Shaping a minibinder against a halobacterial output domain protein

Our target is a halobacterial output domain-containing protein from Haladaptatus, possibly just one domain of it. The site spans helices, loops and a strand, and mixes hydrophobic side chains with polar and acidic ones.

Here is the target: MTSGDQFEPSTKTVNSLAIVEAVANREGVPALQLQPPLYEAVDPDALDTLLTTERSVSQSPITIQFEYAGYRIIVDSDDEFRIE

And here is our starting binder, a helical protein of 94 residues: SLRKKAYKELLEEIEKKIEERGGMSREELIEILEKEGKEKGLSEEDIKLIAKLYHAYSDERTDRIIDKIFGEEEKEEKEEFKKLVKLIKKVLRQ

This is the structural model for those sequences.
Amino acid sequence: MTSGDQFEPSTKTVNSLAIVEAVANREGVPALQLQPPLYEAVDPDALDTLLTTERSVSQSPITIQFEYAGYRIIVDSDDEFRIE
Amino acid sequence: SLRKKAYKELLEEIEKKIEERGGMSREELIEILEKEGKEKGLSEEDIKLIAKLYHAYSDERTDRIIDKIFGEEEKEEKEEFKKLVKLIKKVLRQ
């Protein structure tokens, strides 16, 4: 019996794997081959906490920027990020 | 279970090759996971989970996350997965 088709509802949350996969796609490599690990560039739990906390306390949008793997990552909202 | 068997066989394969060759490159590890892992029953979801654990969490936090993912009825599967992930992270970090 398989129960592996449970999907997390994540329609409004940027997650670190999505960022890694997007950068890995740009590099043309699998996510596991991409270096360095994301947590060396940013604390993914801290990023998620900041986005969640700021949304709960304030309606003002927040932009978070950091460098990862030679790219500039810009997180504009809970569900949108850009790679420059 | 088939997942426990896959984790155990991959762990043993990777350990054997490291011992025989005095190490393993990142590229060699990824080839093993993608080719032999698939043949042994490692799912794409397993690979994505391993990638998330490598990129998002330090070693100490990784164990706590794995504890939350696996149920109490999956203790042996969890233990094999922890061993596999720990070895994978060691190779990837060099």
């Amino acid at each position: 019996m398989t129960s592996g088709d449970q999907f997390e509802p994540s329609t409004k949350t940027v997650n670190s794997l999505a960022i890694v996969e997007a950068v890995a796609n740009r590099e043309g490599v699998p996510a596991l081959q991409l270096q360095p690990p994301l947590y060396e560039a940013v604390d993914p739990d801290a990023l998620d906490t900041l986005l969640t906390t700021e949304r709960s306390v304030s309606q003002s949008p927040i932009t978070i920027q950091f460098e990862y793997a030679g790219y500039r990552i810009i997180v504009d909202s809970d569900d949108e990020f850009r790679i420059e | 279970s088939l997942r426990k068997k896959a984790y155990k066989e991959l762990l043993e394969e990777i350990e054997k090759k490291i011992e025989e060759r005095g190490g393993m490159s990142r590229e060699e590890l990824i080839e093993i996971l993608e080719k032999e892992g698939k043949e042994k029953g490692l799912s794409e979801e397993d690979i994505k989970l391993i990638a998330k654990l490598y990129h998002a969490y330090s070693d100490e936090r990784t164990d706590r996350i794995i504890d939350k993912i696996f149920g109490e009825e999956e203790k042996e599967e969890k233990e094999e997965f922890k061993k596999l992930v720990k070895l994978i992270k060691k190779v990837l970090r060099q």

Every structure and outcome you will meet is a computer prediction, untested by experiment. Each round alters the best design so far, which I call the working design.

We begin with His55→Met, in the binder's third helix. The histidine lies against the target's Val20, Leu34, Pro37 and Leu38, and hydrogen bonds to Tyr68 and the backbone of Ala31 and Leu38. Introducing methionine is predicted to lower binding. No reliable pose emerges, so we can only guess that this flexible, nonpolar chain fits the pocket poorly.

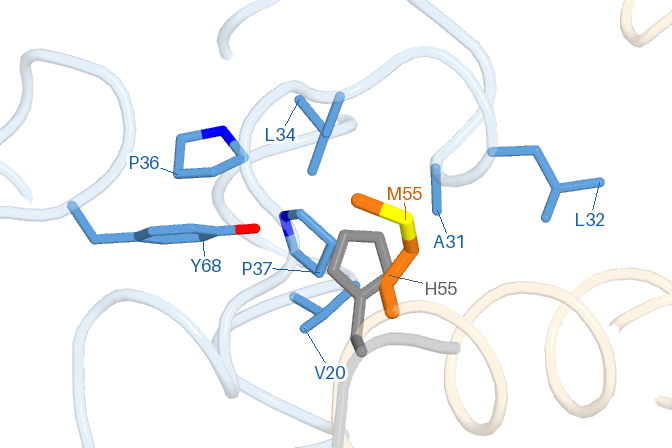
His55→Met near the target's Val20, Pro37 and Tyr68, with the old side chain gray, the new one orange and target residues blue. The close-ups each come from a single predicted structure, whose polar contacts are dashed; a bond that most other predictions lack is treated as absent in the text.

Next comes Glu45→Leu, at a position in the same helix with no lasting target contact. The verdict: essentially no change in predicted binding. Leucine finds no steady partner either, although the binder's Leu92 now meets the target's Leu32.

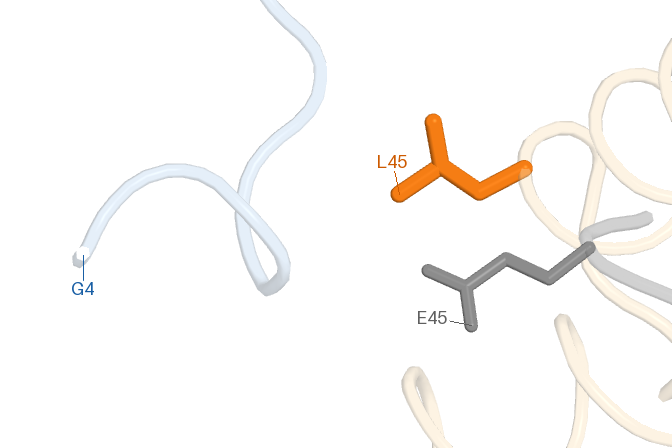
Glu45→Leu, shown with the target's Gly4.

We return to the histidine and its hydrogen-bonded pocket with His55→Val. Predicted engagement with the target falls below that of the working design. Valine still touches the target's Val20, Leu34 and Pro37, but only a backbone-to-backbone hydrogen bond with Leu38 survives. A short, branched side chain probably offers too little in exchange.

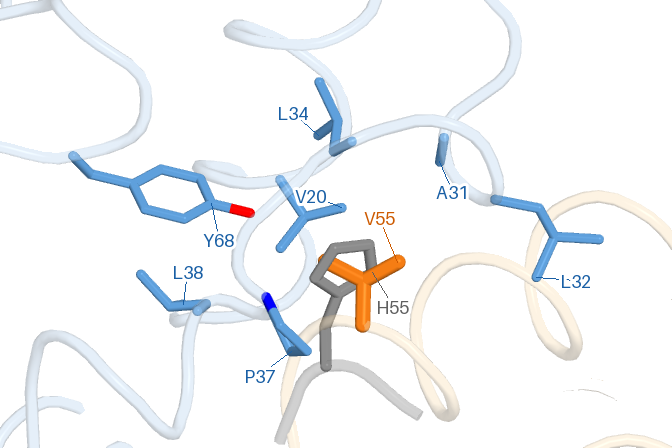
His55→Val among the target's Val20, Leu34, Pro37 and Tyr68.

Now take His55→Ala together with Ala56→Gly, which alters both the pocket residue and a neighbor resting on the target's Pro44. Introducing this pair is expected to lower binding sharply. No dependable pose is found. Emptying the pocket and loosening the helix with glycine could both contribute.

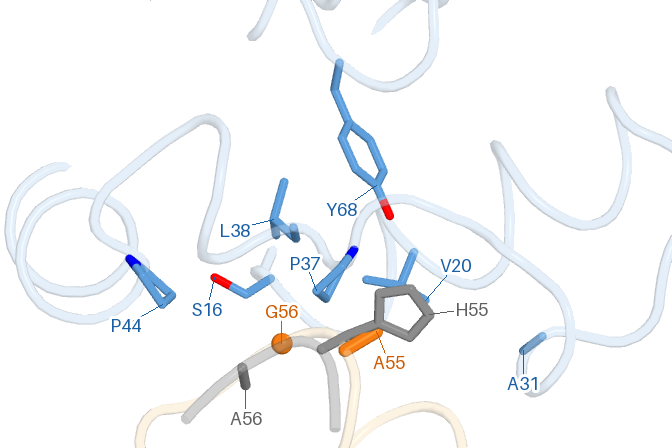
His55→Ala and Ala56→Gly near the target's Val20, Pro37, Pro44 and Tyr68.

Ile50→Val trims a third-helix side chain that leans on the target's Leu32. The result: about the same predicted binding. Valine keeps that contact, so the extra carbon seems dispensable. The working design is still our starting sequence.

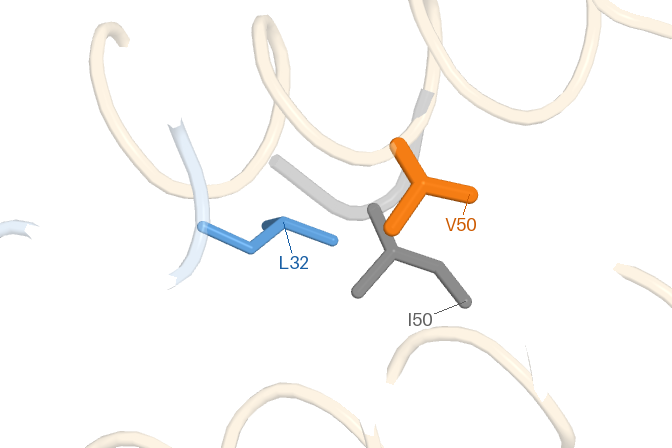
Ile50→Val beside the target's Leu32.

Ser58→Pro takes us to the loop after the third helix, where serine has no consistent partner. Modelled engagement improves on the working design. Proline settles against the target's Tyr39, although the binder's Ala56 leaves Pro44. Proline rings pair well with aromatic rings, and this one may also stiffen the loop. We carry Pro58 forward.

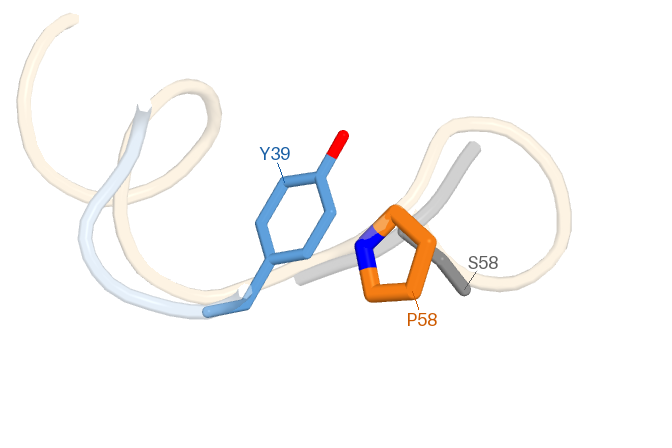
Ser58→Pro beside the target's Tyr39.

The next round pairs Tyr54→Phe with Pro58→Ser. In the working design, the tyrosine touches the target's Leu32, Gln35 and Pro37 and hydrogen bonds to Gln35, while the proline rests on Tyr39. Introducing both is predicted to weaken binding greatly. Phenylalanine keeps Leu32 and Pro37 but, lacking the hydroxyl, loses Gln35, and serine only grazes Tyr39. Giving up proline presumably explains part of the drop, but phenylalanine's share is unknown.

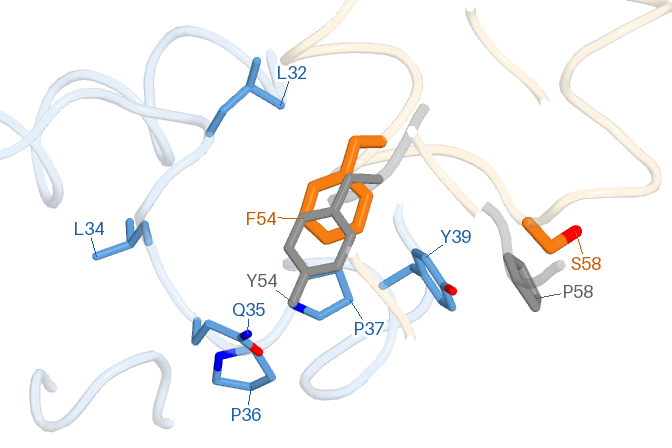
Tyr54→Phe and Pro58→Ser with the target's Leu32, Gln35, Pro37 and Tyr39.

Consider Ile30→Met with Arg61→Asn. The isoleucine, in the second helix, covers the target's Pro30, Leu32 and Gln33, and the arginine, in the fourth, forms a salt bridge with the target's Asp45. Together: a worse binder, by prediction. The pose shifts, methionine misses Pro30, and asparagine makes a hydrogen bond in place of the salt bridge. Either change could be responsible.

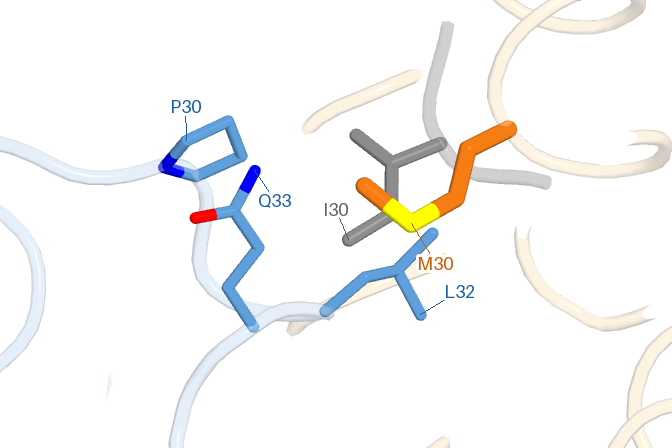
Ile30→Met with the target's Pro30, Leu32 and Gln33.

Arg61→Asn now comes with Leu92→Asn, so we alter the partner of the target's Asp45 and a fifth-helix residue with a backbone hydrogen bond to Gln35. Computed engagement is reduced relative to the working design. The pose moves again, Asn61 hydrogen bonds to Asp45, and Asn92 has no stable contact. Suspicion falls on the short Asn61, common to both rounds, though it is never tested alone.

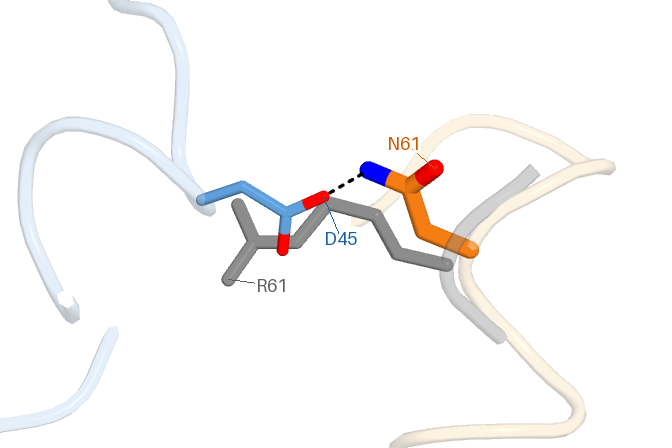
Arg61→Asn by the target's Asp45, with the old binder laid onto the new pose.

Then we have Ile30→Met with Arg93→Lys. The isoleucine covers the target's Pro30, Leu32 and Gln33, while this fifth-helix arginine touches Pro37, hydrogen bonds to Tyr39 and forms a salt bridge with Glu40. Introducing the pair should leave predicted binding intact. Despite a shifted pose, methionine keeps isoleucine's partners, while lysine holds only Tyr39. Met30 looks tolerable here, which adds to the suspicion about Asn61. We keep neither change.

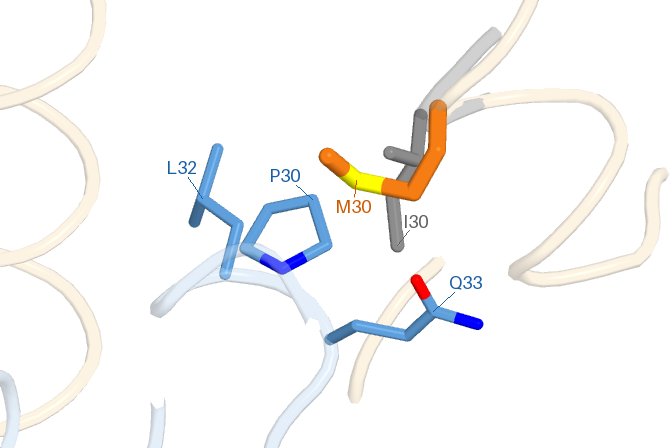
Ile30→Met near the target's Pro30, Leu32 and Gln33, with the old binder superimposed on the new pose.

Back in the third helix, Ala51→Gly accompanies His55→Asn. The alanine touches the target's Leu32, and the histidine occupies the pocket by Val20, Pro37 and Tyr68. The outcome: a better predicted binder. Asparagine preserves histidine's hydrogen bonds and adds one to the backbone of the target's Leu34, while glycine just brushes Ala31 and Leu32. As the pose shifts, the binder's Lys52 meets Val20 and Glu21, and its Tyr54 loses the bond to Gln35. A compact amide that both donates and accepts hydrogen bonds plausibly suits this exposed backbone, and glycine may allow a closer approach. We cannot divide the credit, and both join the working design.

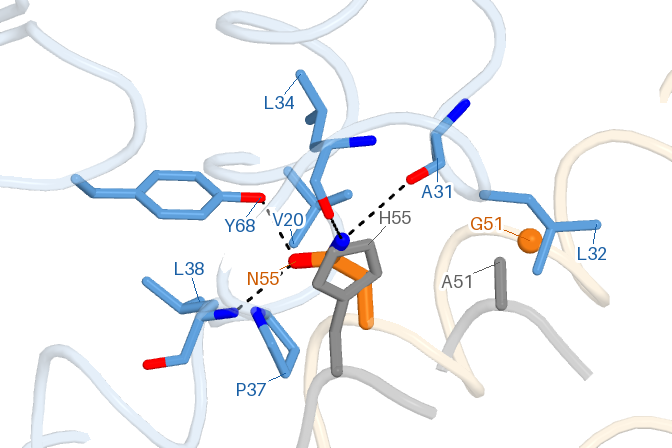
Ala51→Gly and His55→Asn with the target's Ala31, Leu32, Leu34, Leu38 and Tyr68.

Arg26→Leu replaces a second-helix residue that now hydrogen bonds to the backbone of the target's Leu32. Predicted engagement is comparable to the working design. Leucine lies against Leu32 and Gln33, apparently an even trade of a hydrogen bond for packing. Arginine stays.

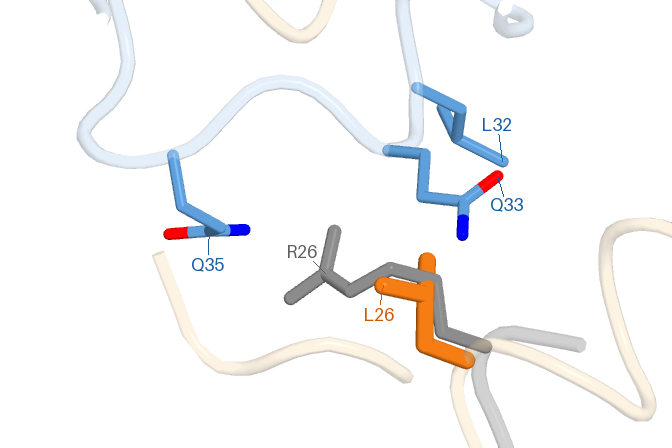
Arg26→Leu near the target's Leu32, Gln33 and Gln35.

Now for Leu53→Met with Arg61→Gln. The leucine contacts the target's Leu17, and the arginine at this stage forms salt bridges with Asp45 and Asp48. Introducing these changes is predicted to raise binding. Methionine stays on Leu17, while glutamine rests against Asp45 and hydrogen bonds to its backbone and to Asp43. The binder's Pro58 also reaches Pro44, and its Arg26 engages Gln35. So a positive charge is not required at position 61, and glutamine may have reach that asparagine lacks, though methionine could share the credit. We carry both forward.

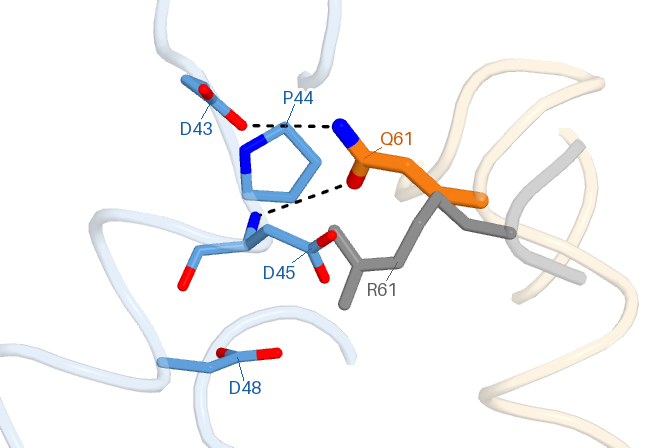
Arg61→Gln with the target's Asp43, Pro44, Asp45 and Asp48.

Pro58→Ile is paired with Leu92→Asp. The proline now contacts the target's Tyr39 and Pro44, whereas the leucine only skims Leu32. This pair: a far worse binder, as modelled. Isoleucine retains Tyr39 but loses Pro44, aspartate finds no steady partner, and the binder's Arg26 lets go of Gln35. Losing proline's rigidity may hurt, as may adding negative charge near an acidic target.

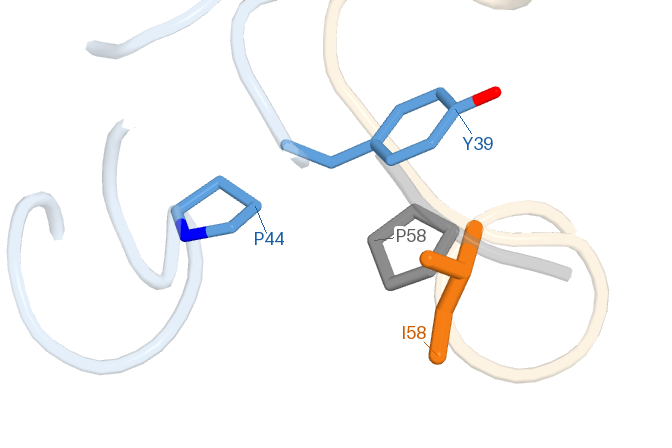
Pro58→Ile beside the target's Tyr39 and Pro44.

Leu49→Phe and Lys52→Ala both sit in the third helix. The leucine hardly reaches the target's Leu17, while the lysine lies against Val20 and Glu21, forming a salt bridge with the latter. Expected engagement is about level with the working design. Phenylalanine only grazes Leu17 and Glu21, and alanine touches Glu21 without the bridge. The changes might be harmless or might cancel out.

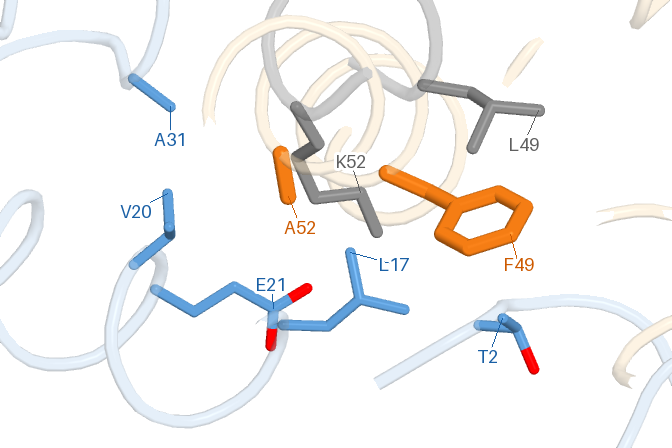
Leu49→Phe and Lys52→Ala near the target's Leu17, Val20 and Glu21.

Lys52→Ala on its own tests that same contact with the target's Val20 and Glu21. Introducing it is predicted to leave binding much as it was. Alanine touches both residues, while farther away the binder's Gln61 loses its hydrogen bonds. The salt bridge thus seems to add little, and so does the previous round's phenylalanine. We retain lysine.

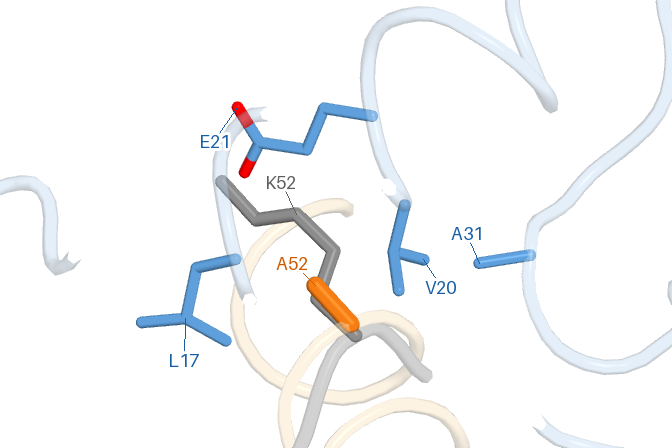
Lys52→Ala beside the target's Val20 and Glu21.

We turn to Arg26→Lys with Asn55→Leu. The arginine hydrogen bonds to the target's Gln35 and Leu32 backbone, and the asparagine to Tyr68 and the backbone of Ala31, Leu34 and Leu38. The answer: no real change in predicted binding. Lysine keeps only the Leu32 bond. Leucine gives up the side-chain hydrogen bonds but nestles against Val20, Ala31, Leu34 and Pro37. It resembles asparagine in shape, so fit may matter as much as polarity, although methionine and valine were tried before Gly51 and other changes arrived. We adopt neither change.

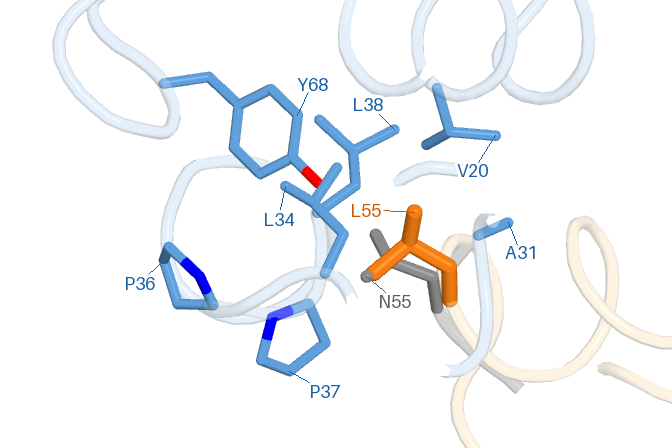
Asn55→Leu among the target's Val20, Ala31, Leu34, Pro37 and Tyr68.

The best design overall therefore carries Ala51→Gly, Leu53→Met, His55→Asn, Ser58→Pro and Arg61→Gln. It is predicted to bind far better than the start, with a confidently modelled interface.

Here is its sequence: SLRKKAYKELLEEIEKKIEERGGMSREELIEILEKEGKEKGLSEEDIKLIGKMYNAYPDEQTDRIIDKIFGEEEKEEKEEFKKLVKLIKKVLRQ

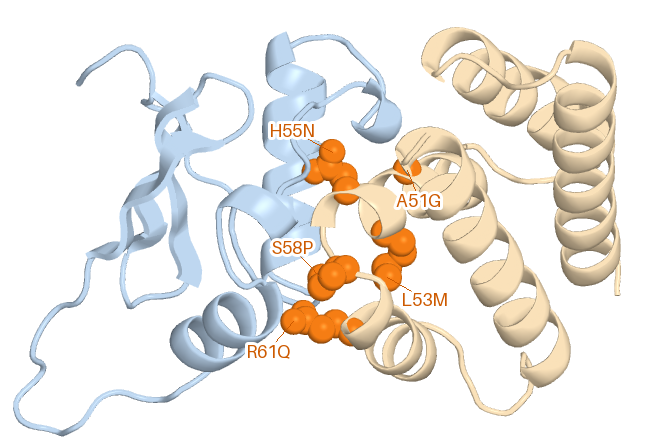
The final complex, with the target pale blue, the binder pale orange and side chains that differ from the start as orange spheres.

So what does this target want? The predictions favor a snug residue at binder position 55, in the pocket by the target's Val20, Pro37 and Tyr68. With Gly51 present, asparagine serves through hydrogen bonds to the target's backbone, and leucine, tested alongside Lys26, does about as well through packing. They favor proline at 58, against Tyr39 and Pro44, the only improvement isolated to a single change. At 61 they favor glutamine facing Asp43 and Asp45, in company with Met53 on Leu17.

Around this core, the modelled binder covers the target's Leu32 with the hydrophobic side chains of Leu29, Ile30 and Tyr54. Its Tyr57 spans Ser16, Leu17 and Pro44 and hydrogen bonds to Asp48, and its Arg64 pairs with Asp45, though neither binder position is ever varied. Binder positions 26, 45, 49, 50 and 52 tolerate the replacements tried.

The predictions argue against methionine or valine at 55, at least in the starting design, and against stripping positions 55 and 56 together. On evidence from paired changes, they also discourage replacing Pro58, putting asparagine at 61, and making position 92 polar or acidic.